# Mutating a nanobody against a YdeI/OmpD-associated protein

The target, a YdeI/OmpD-associated family protein from Chloroflexota, or possibly one domain of it: MNNKLGQPVSDDLALAIQGNVQRLAMWRALRPSCQRGYVRLITEAKRPETRQRRIERVLKMTADYYQRHHQSHQETLKSSKIAS

The starting nanobody: QVQLVESGGGLVQAGGSLRLSCAASGFTERVWRMEWYRQAPGKEREGVADISASGHGTRYADSVKGRFTISRDNAKNTVYLQMNSLKPEDTAVYYCNVLSIDSEGYFDDYWGQGTQVTVSA

The site was mostly helical and rich in arginine. Target Arg31, in a loop, and the helical Arg36, Arg40 and Arg68 offered positive charges, while Ser33, Cys34, Gly37, Tyr38, Leu41, Met61 and Tyr65 offered packing surfaces. The nanobody made most of its contacts through CDR3, its third binding loop. Its residues are numbered sequentially, without an antibody scheme.

All structures and binding outcomes here were computed, and none was measured. Each design was made from, and compared with, the best so far, called the working design.

## Tyr106Arg

Tyr106, in CDR3, packed against target Cys34, Met61 and Tyr65. With arginine there, the modelled interaction became much weaker, and no reliable pose emerged. A positive charge was probably unwelcome so near target Arg31 and Arg68.

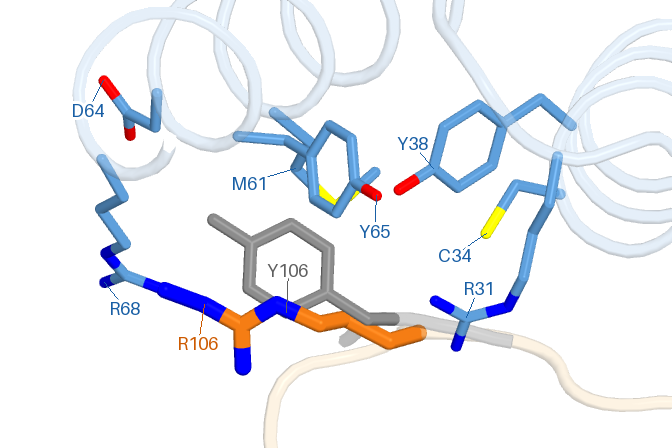
Tyr106Arg near target Cys34, Met61 and Tyr65, with the old side chain gray, the new one orange and target residues blue. Only one of the repeated predictions is pictured each time, with dashes for its possible hydrogen bonds; some don't hold up in repeat predictions, and the text doesn't count them.

## Asp109Glu

Asp109, in CDR3, formed a salt bridge with target Arg36 and lay against Ser33. Lengthening it was predicted to be deleterious. Glutamate kept both contacts and added packing on Arg36, but binder Asn97 lost its hydrogen bond to that arginine. The extra carbon may have disturbed a closely fitted arrangement.

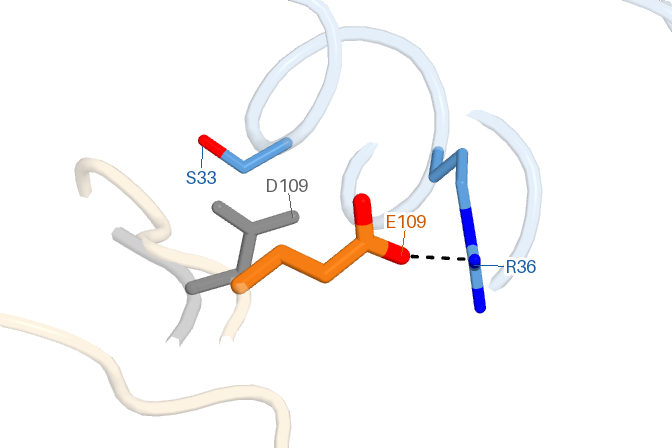
Asp109Glu with target Ser33 and Arg36.

## Asp108Gly

The neighbouring Asp108 paired with target Arg31. Glycine made the modelled interaction far weaker and left the binder's placement uncertain. It could not form the salt bridge, and its flexible backbone may also have loosened CDR3.

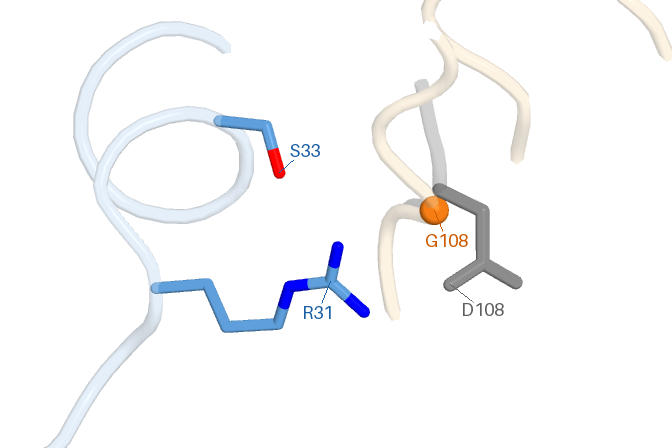
Asp108Gly with target Arg31 and Ser33.

## Tyr106Arg + Phe107Leu + Asp109Ser

Alongside the Tyr106 packing and the Asp109 salt bridge, this design altered Phe107. Its ring rested on target Ser33, Cys34, Gly37 and Tyr38, and its backbone hydrogen-bonded to Arg31 and Ser33. The combination was predicted to be strongly deleterious, with no dependable pose. Tyr106Arg had been costly alone, so this said little about the other mutations.

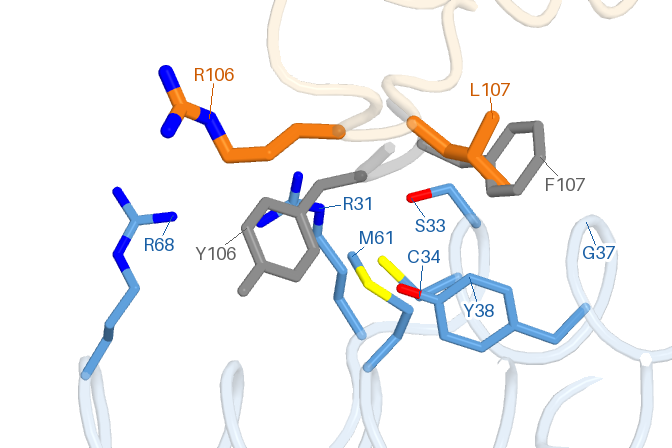
Phe107Leu and Tyr106Arg, overlaid on the earlier pose, near target Cys34, Tyr38 and Met61.

## Asn97Glu + Gly105Leu + Phe107Gln

Within CDR3, Asn97 hydrogen-bonded to target Arg36, the Gly105 backbone bonded to Tyr38, and Phe107 covered the surface around Gly37. The modelled interaction weakened sharply, and the complex could not be placed with confidence. Crowding at 105 or loss of the ring at 107 could have contributed, but the effects were inseparable. The starting nanobody remained the working design.

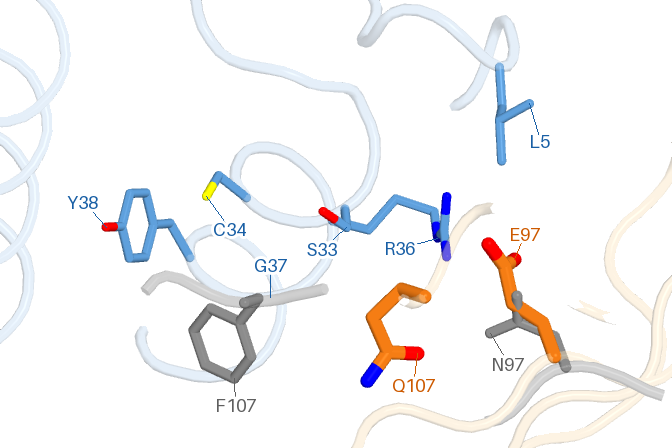
Phe107Gln and Asn97Glu, overlaid on the earlier pose, near target Cys34, Arg36 and Tyr38.

## Tyr106Phe

This mutation removed only the hydroxyl from the ring that touched target Cys34, Met61 and Tyr65. The modelled interaction got stronger, and this became the working design. Phenylalanine stayed against Tyr65 but exchanged Cys34 and Met61 for target Asp64. Without a polar tip to accommodate, the ring may have settled more comfortably.

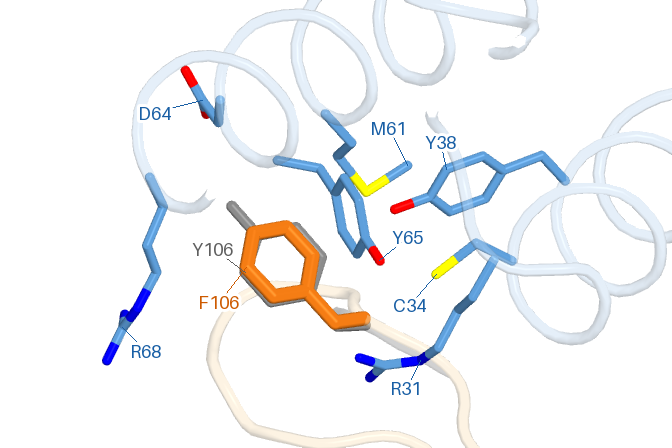
Tyr106Phe with target Cys34, Met61, Asp64 and Tyr65.

## Glu29Phe + Ser100Leu + Glu104Asp

Glu29 in CDR1 and Ser100 in CDR3 had no steady target contacts, whereas Glu104 formed a salt bridge with target Arg68. Together the mutations were predicted to be beneficial, and all were carried forward.

Asp104 kept the bridge, while Phe29 and Leu100 made no lasting contact. Binder Leu99 gained packing on target Arg36, as did binder Phe106 on Arg68. Meanwhile, binder Trp32 stopped packing on target Arg40 and Leu41, and binder Arg59 on Arg40. CDR3 may have seated more closely, but no single mutation could be credited.

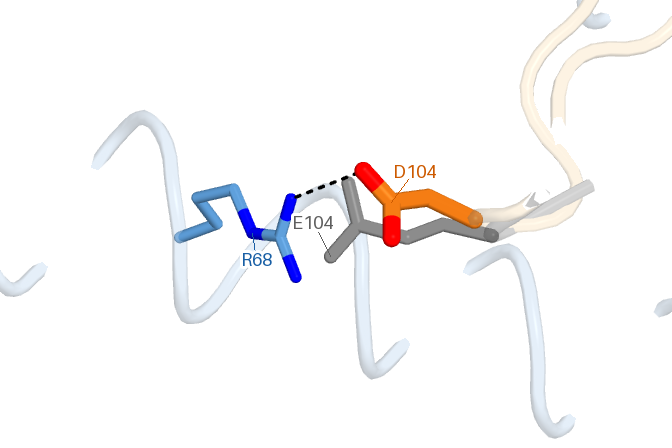
Glu104Asp with target Arg68.

## Gly105Pro

Gly105 used its backbone to hydrogen-bond with target Tyr38. Proline was predicted to be highly deleterious and yielded no trustworthy pose. It lacks a backbone NH and restricts backbone angles, so the loop probably could not hold the shape that glycine allowed.

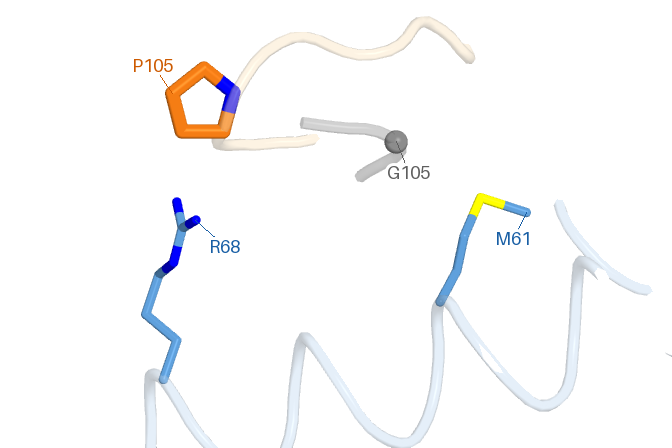
Gly105Pro, overlaid on the earlier pose, near target Met61 and Arg68.

## Asp109Gln

Asp109 still paired with target Arg36 in the working design. Substituting glutamine greatly weakened the modelled interaction, leaving the binding arrangement unresolved. Glutamine is about as long as glutamate but uncharged, so its heavier penalty suggested that charge mattered as well as length.

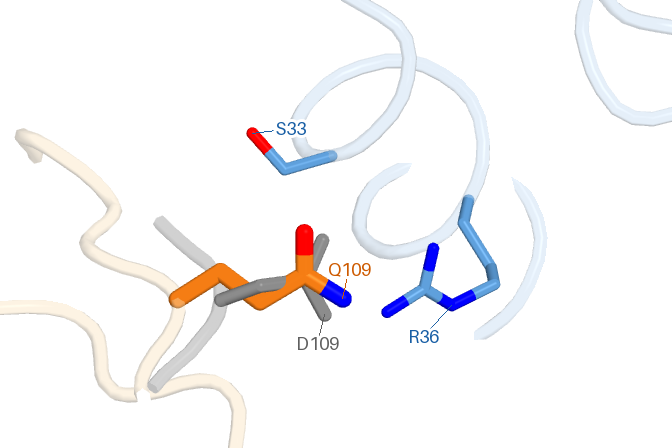
Asp109Gln, overlaid on the earlier pose, with target Ser33 and Arg36.

## Phe107Leu

Phe107 now touched target Leu41 as well as Ser33, Cys34, Gly37 and Tyr38. Leucine, tried alone this time, was predicted to be severely deleterious, and no convincing pose was found. Hydrophobicity was apparently insufficient. A glycine leaves a shallow hollow on a helix, and a flat ring probably covered the one at target Gly37 better.

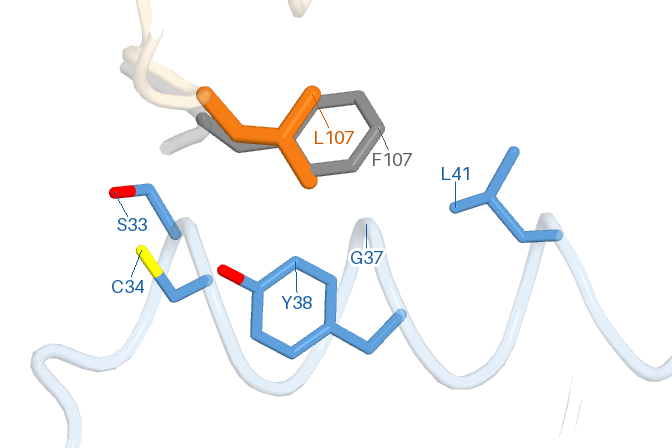
Phe107Leu, overlaid on the earlier pose, with target Cys34, Gly37, Tyr38 and Leu41.

## Asp108Lys

This mutation reversed the charge of the residue paired with target Arg31. The modelled interaction got weaker. Lys108 only grazed target Arg31 and Ser33, and the lost salt bridge was the likely cost. Glycine had fared worse, though in an earlier working design, so charge was probably not the whole explanation at this position.

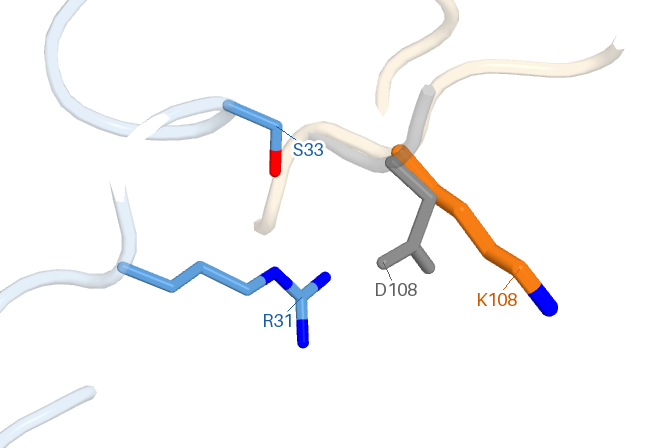
Asp108Lys with target Arg31 and Ser33.

## Phe106Gly

Phe106 lay against target Asp64, Tyr65, Arg68 and His69. Removing its side chain left the modelled interaction far weaker. Glycine merely brushed target Arg31, Cys34, Tyr38 and Tyr65, and binder Phe107 lost its packing on Ser33. Binder Asp102 gained a salt bridge to target Arg31, and binder Asp104 a backbone hydrogen bond to Arg68, but these apparently could not offset the lost packing and a floppier loop.

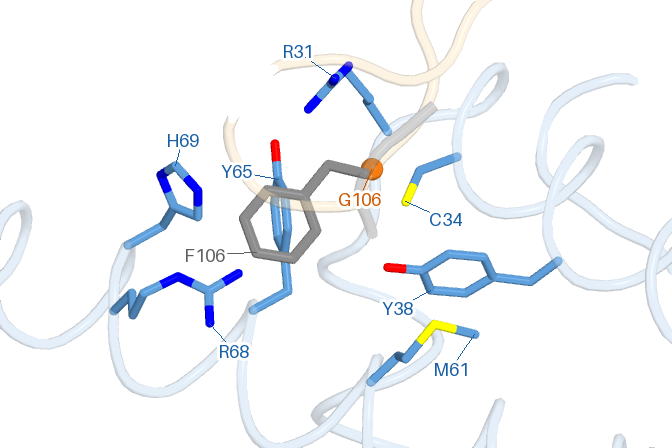
Phe106Gly with target Cys34, Tyr38, Tyr65 and Arg68.

## Phe106Thr

Here a small, branched, polar residue replaced the same ring beside target Tyr65 and Arg68. The mutation was predicted to be beneficial and joined the working design.

Thr106 packed on target Arg31 and Cys34 and hydrogen-bonded to Arg68. Binder Asp104 exchanged its salt bridge with Arg68 for a backbone hydrogen bond, while binder Phe107 lost its backbone bond to Arg31 and its packing on Ser33. A ring was thus dispensable at 106. Threonine plausibly supplied the packing and backbone restraint that glycine lacked, along with a polar contact.

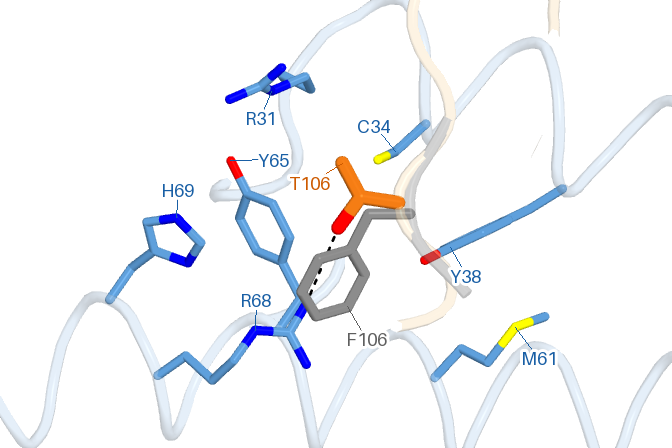
Phe106Thr with target Arg31, Cys34, Tyr65 and Arg68.

## Thr106Trp

Tryptophan took the place of the threonine that touched target Arg31 and Cys34 and bonded to Arg68. The modelled interaction became much weaker. The pose shifted, with Trp106 against target Cys34, Tyr65, Arg68 and His69, and binder Asp104 and Phe107 regained their earlier contacts. The bulky ring may have fitted only by displacing the binder, which would explain why added contacts did not help.

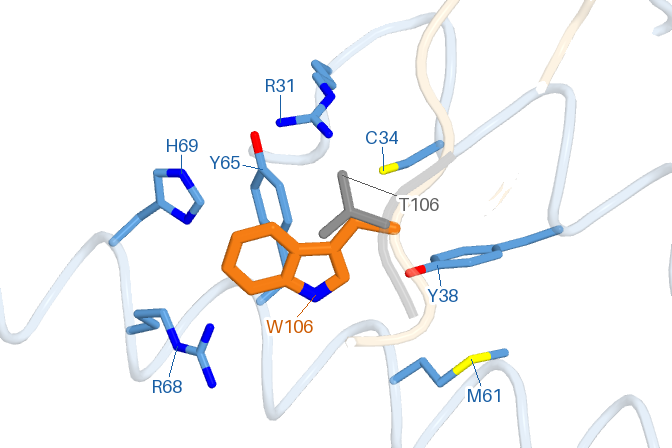
Thr106Trp with target Cys34, Tyr65, Arg68 and His69.

## Leu99Asp + Asp108Leu + Asp109Val

In CDR3, Leu99 packed on target Ser33 and Arg36, while Asp108 and Asp109 paired with Arg31 and Arg36, respectively. This set was predicted to be strongly deleterious and gave no credible pose. Removing the acids from 108 and 109 while charging a packing position offered several possible causes, none isolated here.

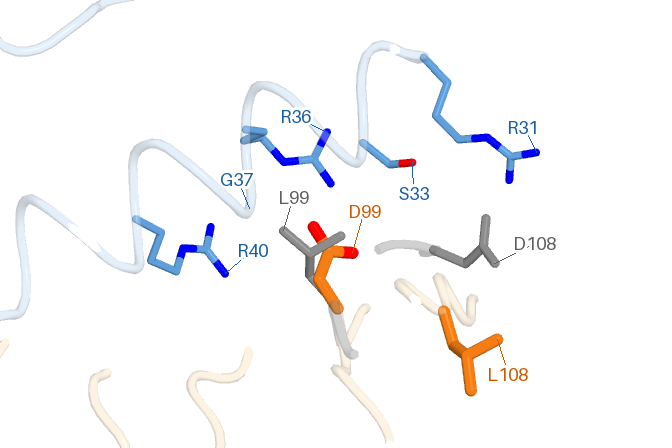
Leu99Asp and Asp108Leu, overlaid on the earlier pose, near target Arg31, Ser33 and Arg36.

## Phe107Ile

Phe107 still covered target Cys34, Gly37, Tyr38 and Leu41, with its backbone bonded to Ser33. Isoleucine brought a steep drop in the modelled interaction, and the pose became uncertain. Like leucine, it probably could not reproduce the broad, flat face of the ring.

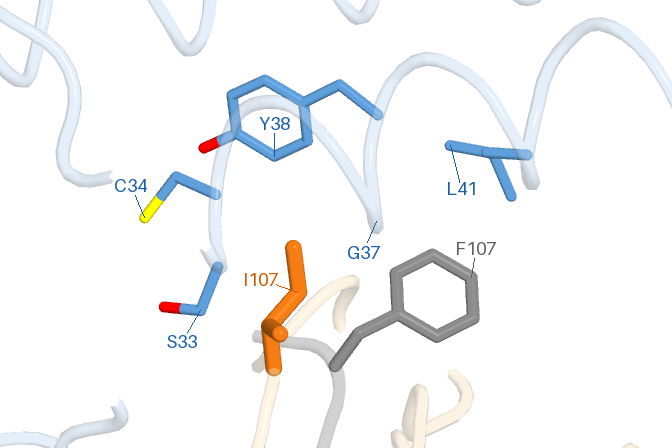
Phe107Ile with target Cys34, Gly37, Tyr38 and Leu41.

## Leu99Ile

Leu99, resting on target Ser33 and Arg36, was exchanged for its isomer. The prediction was highly deleterious, with no reliable placement of the binder. Size and hydrophobicity were preserved, so the likely cause was shape, since isoleucine branches closer to the backbone.

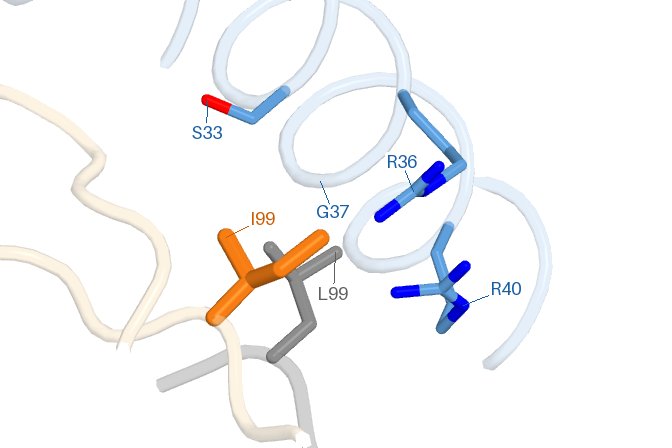
Leu99Ile with target Ser33, Arg36, Gly37 and Arg40.

## Asp109Asn

Asparagine offered nearly the same shape as the aspartate paired with target Arg36, but no charge. The modelled interaction was far weaker, and no pose could be trusted. Together with the glutamate and glutamine results, this suggested that the position needed a negative charge on a short side chain.

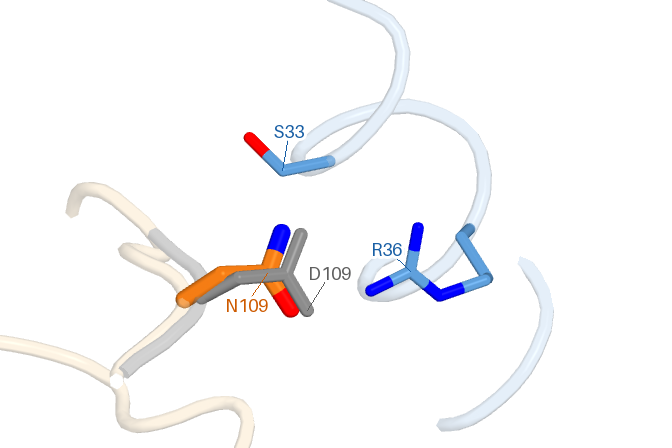
Asp109Asn, overlaid on the earlier pose, with target Ser33 and Arg36.

## Ile101Val

Ile101, in CDR3, made only glancing contact with target Met61. Shortening it was predicted to be strongly deleterious. Val101 had no steady target contact, and binder Thr106 lost its packing on target Arg31. These small changes did not explain so large a penalty, although isoleucine may have supported the loop's shape.

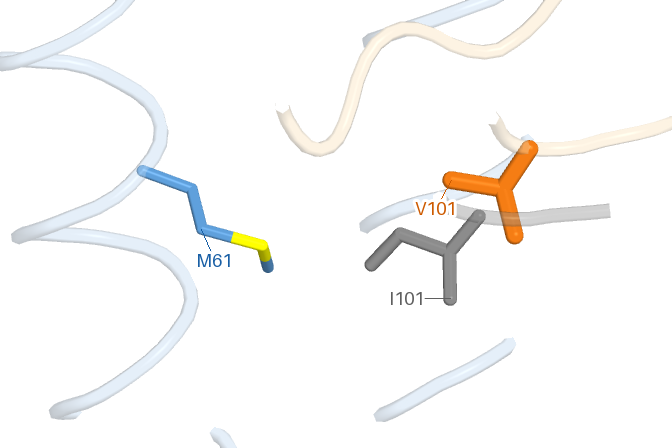
Ile101Val with target Met61.

## The final design

The best design overall came from the Phe106Thr step and differed from the start by Glu29Phe + Ser100Leu + Glu104Asp + Tyr106Thr. Its modelled interaction was far stronger than the starting nanobody's, and its interface was confidently predicted.

Its sequence: QVQLVESGGGLVQAGGSLRLSCAASGFTFRVWRMEWYRQAPGKEREGVADISASGHGTRYADSVKGRFTISRDNAKNTVYLQMNSLKPEDTAVYYCNVLLIDSDGTFDDYWGQGTQVTVSA

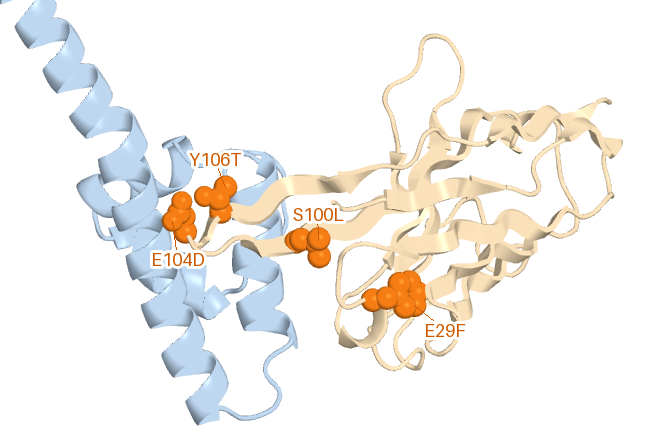
The final complex, with the target pale blue, the binder pale orange and side chains that differ from the start as orange spheres.

## What this target wants from a binder

The predictions favored a closely fitted CDR3 that met the target's arginines with short acids: Asp109 for Arg36 and Asp108 for Arg31. Packing depended on an aromatic Phe107 over target Cys34, Gly37, Tyr38 and Leu41, and on Leu99 against Ser33 and Arg36. Gly105, bonded to target Tyr38, and Ile101 were also best retained.

Position 106 offered room for gain. Compact threonine, hydrogen-bonding to target Arg68, was preferred over phenylalanine, and phenylalanine over tyrosine. Binder Asp104 also bonded to Arg68, but it was never tested apart from Phe29 and Leu100. In CDR1, binder Glu35 and Arg33 formed salt bridges with target Arg40 and Glu44, respectively, though neither was varied.

The predictions argued against lengthening or neutralizing Asp109, replacing Asp108 with glycine or lysine, and putting proline at 105 or arginine, glycine or tryptophan at 106. They also disfavored seemingly conservative hydrophobic swaps at 99, 101 and 107, where the exact side-chain shape appeared to matter.